Scientist: The target is an acyl dehydratase from Halobacteria: MPPQEGDTHVVERSFSPETVRQFADLSGDDQPRHTEPDPDGRLLVHGLLTATLPTEVGGELGVLGRTFEFEFHRPVYTGQTVRCACVVEAVEETDDRYDLTVGVTCTRDGDVVMTGSVTGIVEG

The starting antibody Fv, numbered sequentially along each chain, is: VH: QVQLVQSGAEVKKPGASVKVSCRASGYTFYDHEMHWVRQAPGQGLEWMGWSYPKDGDTNYTQKFQGRVTLTTDTSINTAYMELSRLRPDDTAVYYCARRHSSPDMVLALDPWGQGTLVTVSS VL: QSVLTQPPSASGSPGQSVTISCTGTSNGFVYRYLLSWYQHHPGKAPKLMIYEVSKRPSGVPDRFSGSKSGNTASLTVSGLQAEDEADYYCNSLGRGLKYVFGGGTKLTVL

Here is the predicted structure of the unmutated complex.
Amino acid sequence: MPPQEGDTHVVERSFSPETVRQFADLSGDDQPRHTEPDPDGRLLVHGLLTATLPTEVGGELGVLGRTFEFEFHRPVYTGQTVRCACVVEAVEETDDRYDLTVGVTCTRDGDVVMTGSVTGIVEG
Amino acid sequence: QVQLVQSGAEVKKPGASVKVSCRASGYTFYDHEMHWVRQAPGQGLEWMGWSYPKDGDTNYTQKFQGRVTLTTDTSINTAYMELSRLRPDDTAVYYCARRHSSPDMVLALDPWGQGTLVTVSS
Amino acid sequence: QSVLTQPPSASGSPGQSVTISCTGTSNGFVYRYLLSWYQHHPGKAPKLMIYEVSKRPSGVPDRFSGSKSGNTASLTVSGLQAEDEADYYCNSLGRGLKYVFGGGTKLTVL
Repeated sequence: MPPQEGDTHVVERSFSPETVRQFADLSGDDQPRHTEPDPDGRLLVHGLLTATLPTEVGGELGVLGRTFEFEFHRPVYTGQTVRCACVVEAVEETDDRYDLTVGVTCTRDGDVVMTGSVTGIVEG
Repeated sequence: QVQLVQSGAEVKKPGASVKVSCRASGYTFYDHEMHWVRQAPGQGLEWMGWSYPKDGDTNYTQKFQGRVTLTTDTSINTAYMELSRLRPDDTAVYYCARRHSSPDMVLALDPWGQGTLVTVSS
Repeated sequence: QSVLTQPPSASGSPGQSVTISCTGTSNGFVYRYLLSWYQHHPGKAPKLMIYEVSKRPSGVPDRFSGSKSGNTASLTVSGLQAEDEADYYCNSLGRGLKYVFGGGTKLTVL
């Protein structure tokens, strides 16, 4: 099915301390804020770990990402649910593919934690 | 009923400061950013910034950085906009407006206060 | 802010439809589907008419509709009535969660 302007995809996820520690190992960003619990037993989630939510949407839609631009506005802690809304904001058909611009807004309890823009392509 | 009630009109001289209040009712003040927007005579709406009661965070447009201070007092559900070193071109109606936090209305400003006229003249 | 461009005026007769445009710069508007429209009658508080391009808050008549194509959003007011005479502003989100308003369009009902 060809993508259309206005198409919306939502992913929700919370990150466990185990997941955050695994990402710290994977990314090499193992600062204490990501590996040592705060007084409430929580770890700070990496901004780029939150950014995997729009990449999950891209994978489901078969999008080959070309540019990713994200701004991180507020912290996310383990156990908090992040809602990531991805909206196709522009579609341009070229040759045998579609060039997309996707707007990304992630919230946690009504607070905007991340905004972003992704460009990419979808074949057929 | 959600309401934002602002303080009354002010007349100031250049170089002075003004502090406009915005008292909120009918919703959980703690959970919503309060935005400030002004309209100078014959001009359009101009966003100034927001303050967030939950954590005290603020965000100012570049133009007002260093002259504007946005604060909140959660004990009386009131937001404040203070603008210093006033110039005649700061004459405007100043509005407060609540950011909606519902996932399906995120970033919309609703409701708005009635506006506060600040006149800056010699 | 000039990153959202609106015509300075629009007009129509009672019962007609009028469309007001809001065009972003190449990178300032297309970014996000978080565009809103506000109605502003002189002496009153602005009122939210449309959010997320095309959605209406409760209490806004369905003769107000919004759409977007590429870098241009549109507010359409059908079945014009005298009380629709007002200034209309588009608003979107820029970088750093900073809000940007269009310059406004004065709608006159003839």

Colleague: All structures and effects here are predicted, and none rests on a binding measurement.

Scientist: With H: and L: marking the antibody's heavy and light chains, and target residues unprefixed, would you expect H:Y52T + L:Y33F + L:L97D to destabilise the complex?

Colleague: Yes, it is likely much destabilised. H:Y52 lies against R74 and hydrogen-bonds to D111, L:Y33 rests on V87, and L:L97 on H73 and V112. The variant has no reliable pose, so blame is unclear, though aspartate seems ill-suited to a partly nonpolar patch.

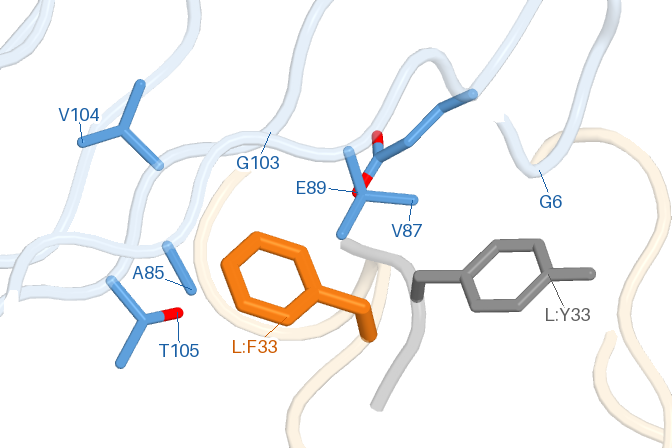
L:Y33F near V87 and E89, with the old side chain gray, the new one orange and target residues blue. Only one of the repeated predictions is pictured each time, with dashes for its possible hydrogen bonds; the text follows the consensus of the predictions, so the two can differ.

Scientist: Is the H:K54G + H:S101T + L:L97V variant going to bind worse?

Colleague: Yes, far worse by prediction, with no dependable pose. Glycine cannot keep H:K54's salt bridge to D111, threonine adds bulk where H:S101 meets G110, and valine shortens L:L97's reach. Any of these could matter.

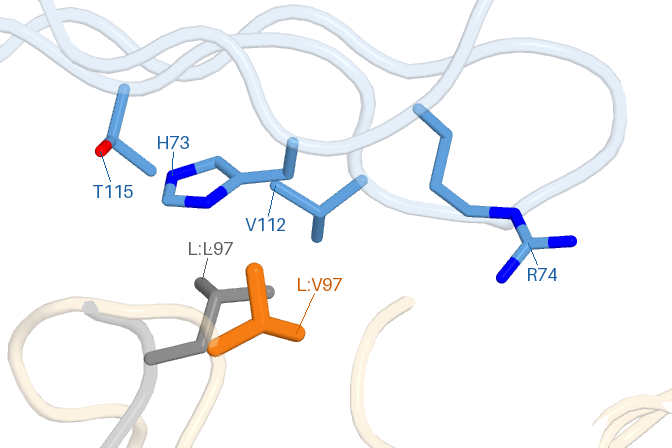
L:L97V near H73 and V112.

Scientist: Should I expect H:P103N + L:V30M to boost binding?

Colleague: Yes, a boost is predicted, and this becomes the best design so far. In CDR-H3, proline only grazes R83, whereas H:N103 sits against it and hydrogen-bonds to T107. In CDR-L1, valine has no lasting contact, but the longer L:M30 reaches E69. Either or both may help.

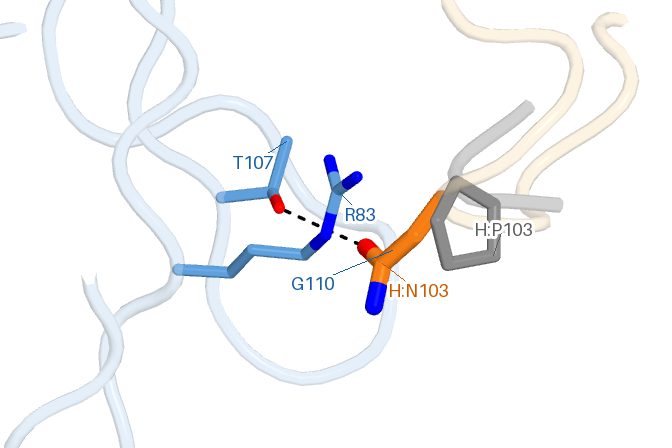
H:P103N near R83 and T107.

Scientist: Would you expect H:L107P + L:Y33P + L:L97Y to destabilise that complex?

Colleague: Yes, probably severely. Proline at L:33 keeps V87 but loses tyrosine's packing and backbone hydrogen bond with E89, perhaps because proline lacks an amide hydrogen. H:P107 loses a faint touch on V112, while L:Y97 retains leucine's partners. Elsewhere, H:N103 releases T107 and L:Y31 stops packing against G116.

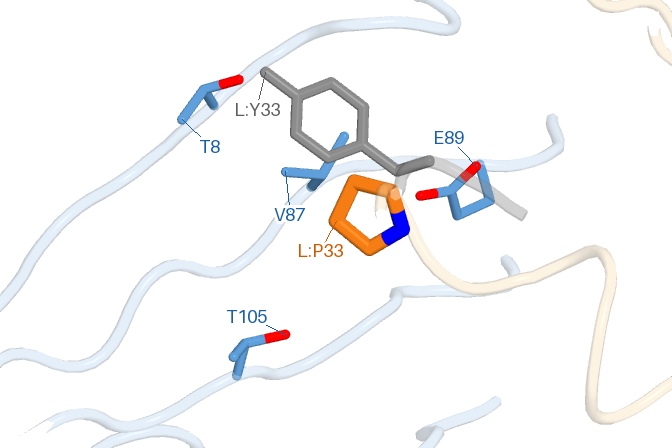
L:Y33P near V87 and E89.

Scientist: Does H:K54W + H:N103Q bind worse than the best design so far?

Colleague: Yes, it is modelled as far worse, with no trustworthy pose. Tryptophan removes the charge that pairs with D111, and glutamine may be too long to copy asparagine's hydrogen bond to T107.

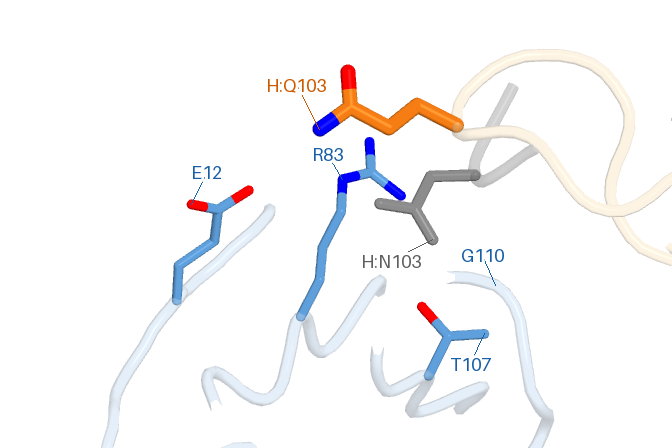
H:N103Q near R83 and T107.

Scientist: Should I expect a boost from H:N103P + L:Y31R?

Colleague: No, expect a steep decline. Restoring proline gives up R83 and T107. L:31 trades tyrosine's hydrogen bonds with T115 and G116 for a salt bridge to E89 and contacts along G103, V104 and T105, while L:L34 leaves T105. The new contacts apparently cannot cover the losses.

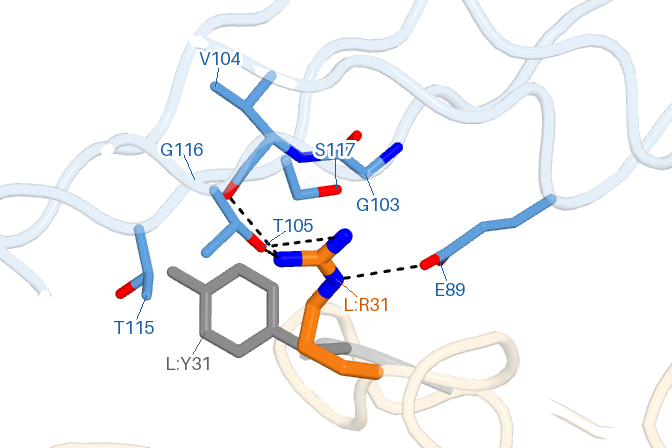
L:Y31R near E89, T105 and T115.

Scientist: Would H:E33Y + L:Y33I destabilise the complex?

Colleague: Yes, strong destabilisation is likely. H:33 exchanges its salt bridge with R74 for a hydrogen bond to D111, and both H:Y52 and H:K54 lose D111, as if crowded out. L:I33 keeps V87 but loses E89. H:L107 settling against V112 seems poor compensation.

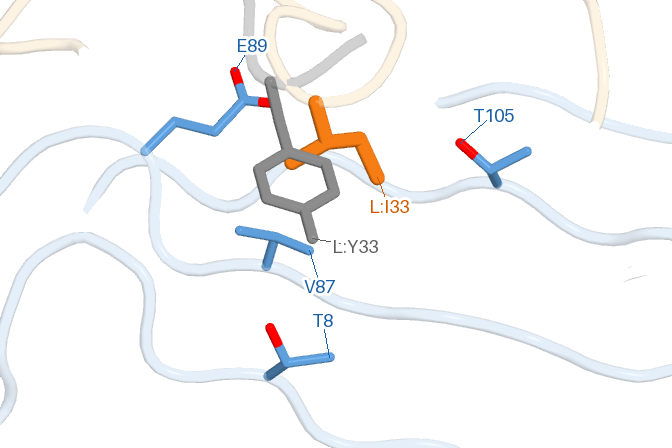
L:Y33I near V87 and E89.

Scientist: Is H:D55V + L:G96S going to bind worse?

Colleague: Yes, worse in the predictions, though less drastically. Valine removes a negative charge that just brushes R74. L:S96 keeps glycine's backbone hydrogen bond to E71, while L:L34 slips off T105. These small changes don't clearly explain the decline.

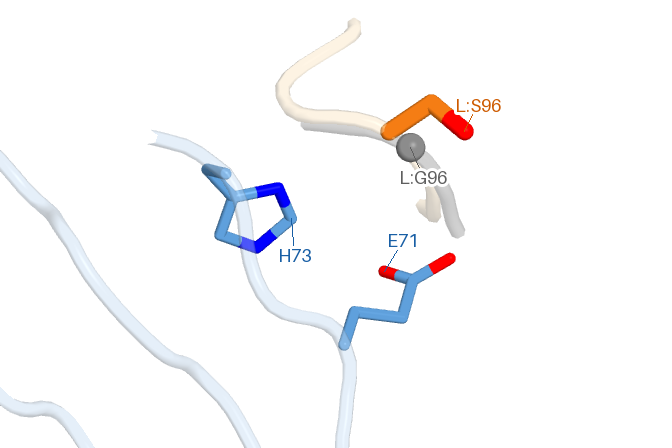
L:G96S near E71 and H73.

Scientist: Should I expect H:E33W + H:D57E to boost binding?

Colleague: No, expect a large drop. The longer H:E57 turns a marginal contact with R74 into a salt bridge, replacing the one H:33 loses, and H:L107 gains V112. But H:W33 leans on D111, which H:Y52 and H:K54 again abandon. With tyrosine doing likewise, a bulky ring here probably disrupts that network.

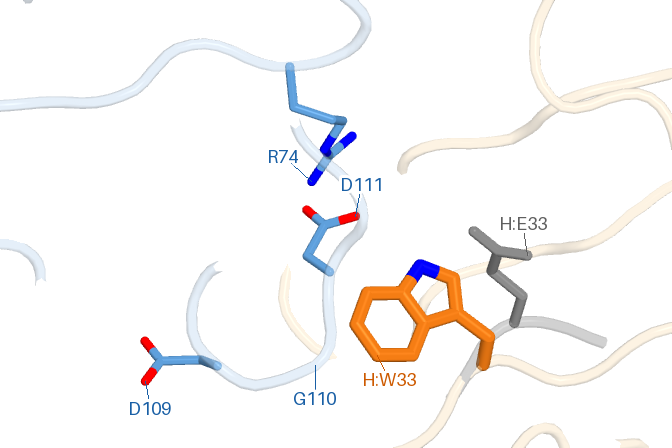
H:E33W near R74 and D111.

Scientist: Would you expect L:Y33M + L:L97Q to destabilise the complex?

Colleague: Yes, likely by a lot. Methionine holds V87 but not E89, and polar glutamine holds H73 but not V112. L:L34 also loses T105, and framework residue L:K68 loses its salt bridge to E5, suggesting that the light chain sits less snugly.

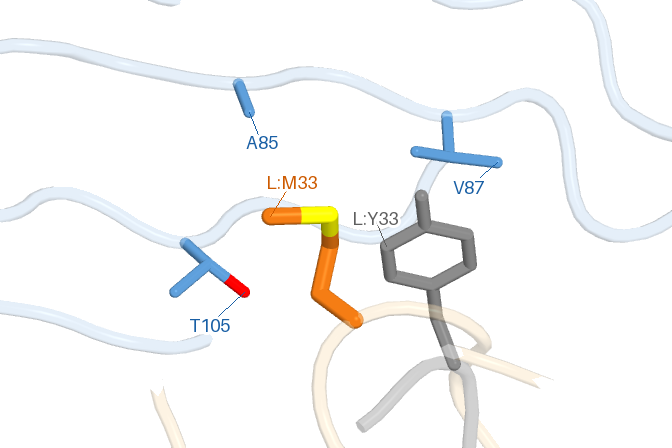
L:Y33M near V87 and T105, with the old binder laid onto the new pose.

Scientist: Is the L:R95K + L:L97I variant going to bind worse?

Colleague: Yes, it is predicted to be much worse, although both substitutions are conservative. Lysine lies against E71 without arginine's salt bridge to E69, perhaps lacking the reach. Isoleucine still meets H73 and V112, while L:K68 loses its hydrogen bond to the E89 backbone.

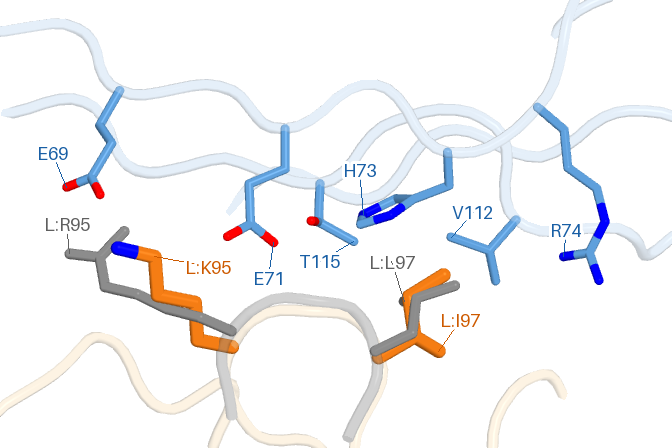
L:R95K and L:L97I near E69, E71, H73 and V112.

Scientist: Should H:N103L + L:L93V + L:L97Y boost binding?

Colleague: No, expect a sharp decline. Leucine cannot make asparagine's hydrogen bond and only skims R83 and T107. L:V93 loses a slight contact with T115, while L:Y97 keeps H73 and V112. L:Y31's hydrogen bond to T115 and L:L34's contact with T105 also go.

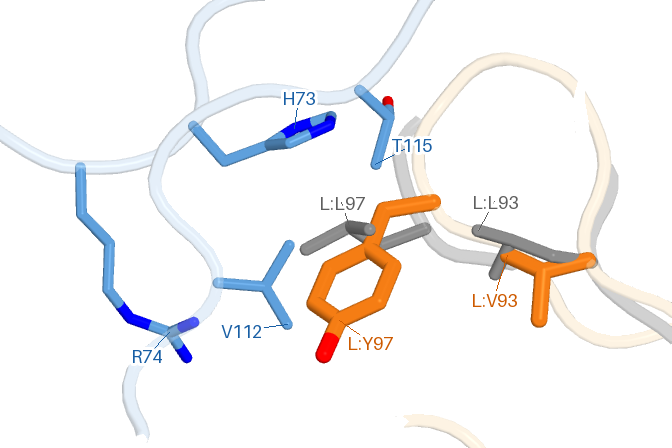
L:L93V and L:L97Y near H73, V112 and T115.

Scientist: Would you expect L:Y31I + L:R32F to destabilise the complex?

Colleague: No, it is likely stabilised, and this becomes the best design so far. L:I31 stays against T115 without tyrosine's hydrogen bonds. L:F32 gives up arginine's packing and salt bridge with E89 but keeps the backbone hydrogen bond. Meanwhile L:F29 gains E71 and T115, and L:Y33 gains G103, so a better-seated CDR-L1 may outweigh the polar losses.

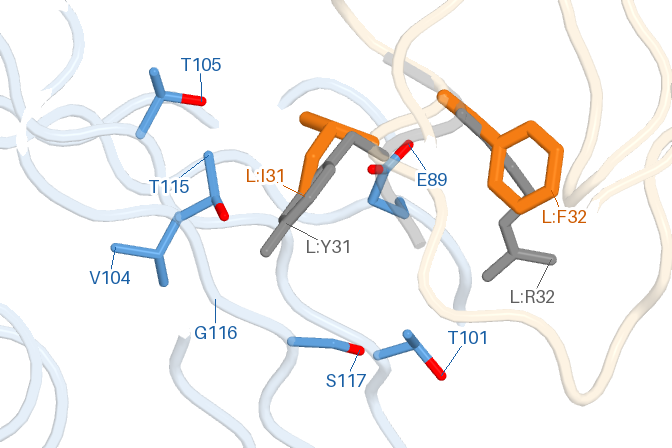
L:Y31I and L:R32F near E89 and T115.

Scientist: Is H:Y52R + L:F32Y + L:G96T going to bind worse than that?

Colleague: Yes, far worse by prediction, and no convincing pose emerges. Arginine replaces the ring that contacts R74 and D111, and might be repelled by R74. L:F32 and L:G96 bond to E89 and E71 through their backbones, which larger side chains could disturb.

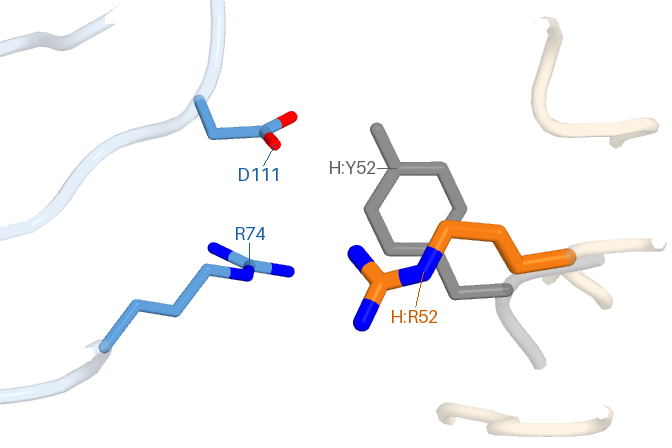
H:Y52R near R74 and D111.

Scientist: Should I expect L:Y33L + L:L97V to boost binding?

Colleague: No, expect a major decline, with the pose left uncertain. L:Y33 now spans V87, E89 and G103 and hydrogen-bonds to T105, a job for which leucine lacks the ring and hydroxyl. Valine may also fall short of H73 and V112.

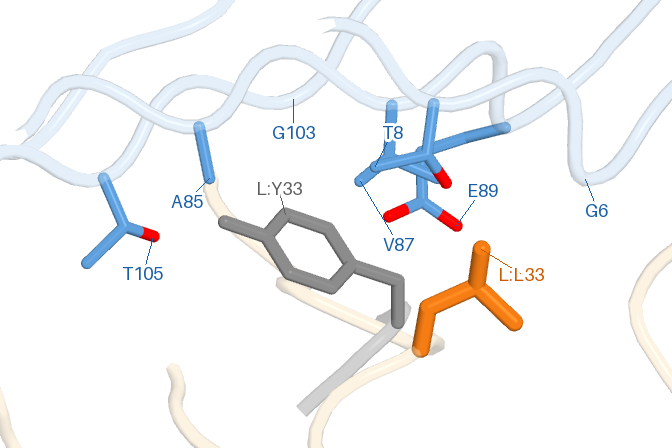
L:Y33L near V87, E89, G103 and T105.

Scientist: Would H:D104E + H:L107N + L:G94L destabilise the complex?

Colleague: No, it is likely stabilised, so these substitutions are kept. None of these positions has a steady target contact before, and afterwards only H:E104 grazes R83. However, H:N103 adds hydrogen bonds involving its own backbone with R83 and the backbone of G110, and H:V106 meets T105, although L:F29 leaves E69, E71 and T115. The benefit may be indirect, through a repositioned CDR-H3.

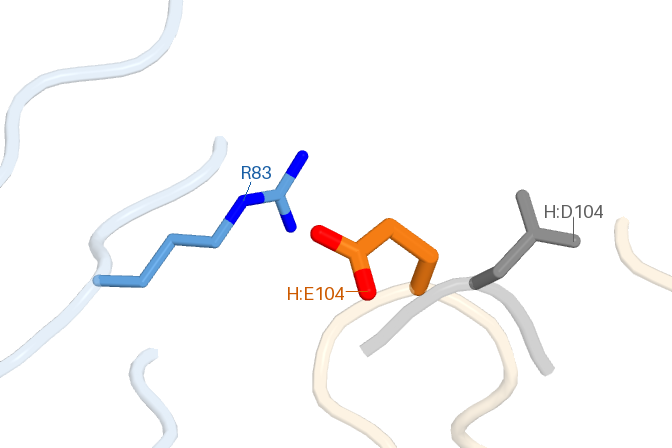
H:D104E near R83.

Scientist: Which design is best overall?

Colleague: The one combining H:P103N + H:D104E + H:L107N + L:V30M + L:Y31I + L:R32F + L:G94L, predicted to be far better than the start and to have a confidently modelled interface: VH: QVQLVQSGAEVKKPGASVKVSCRASGYTFYDHEMHWVRQAPGQGLEWMGWSYPKDGDTNYTQKFQGRVTLTTDTSINTAYMELSRLRPDDTAVYYCARRHSSNEMVNALDPWGQGTLVTVSS VL: QSVLTQPPSASGSPGQSVTISCTGTSNGFMIFYLLSWYQHHPGKAPKLMIYEVSKRPSGVPDRFSGSKSGNTASLTVSGLQAEDEADYYCNSLLRGLKYVFGGGTKLTVL

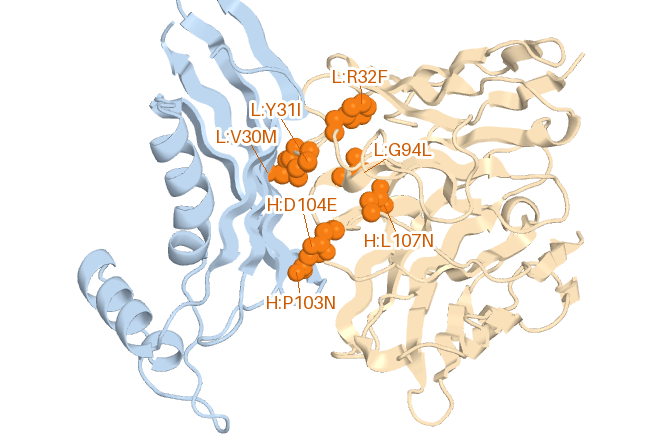
The final complex, with the target pale blue, the binder pale orange and the substituted side chains as orange spheres.

Scientist: What does this target want from a binder?

Colleague: No substitution appears alone, so individual roles are inferred. The predictions favor matched charges: glutamate at H:33 for R74, lysine at H:54 for D111, arginine at L:95 for E69, and lysine at L:68 for E5 and E89. They favor tyrosine at H:52 against R74 and D111, and a compact hydrogen-bonding asparagine at H:103 for R83 and T107.

In CDR-L1 they favor hydrophobic residues: methionine at L:30 across E69, E71 and T115 to S117, isoleucine at L:31 against G103, V104 and T115, and phenylalanine at L:32, its backbone bonded to E89. Tyrosine belongs at L:33, beside V87 and E89. CDR-L3 does best with glycine at L:96 by E71 and leucine at L:97 against H73 and V112.

They argue against bulky rings at H:33 and against replacing H:N103, L:Y33 or L:L97, since every variant doing so is predicted to bind much worse. They also warn against chasing a new salt bridge at the expense of established contacts.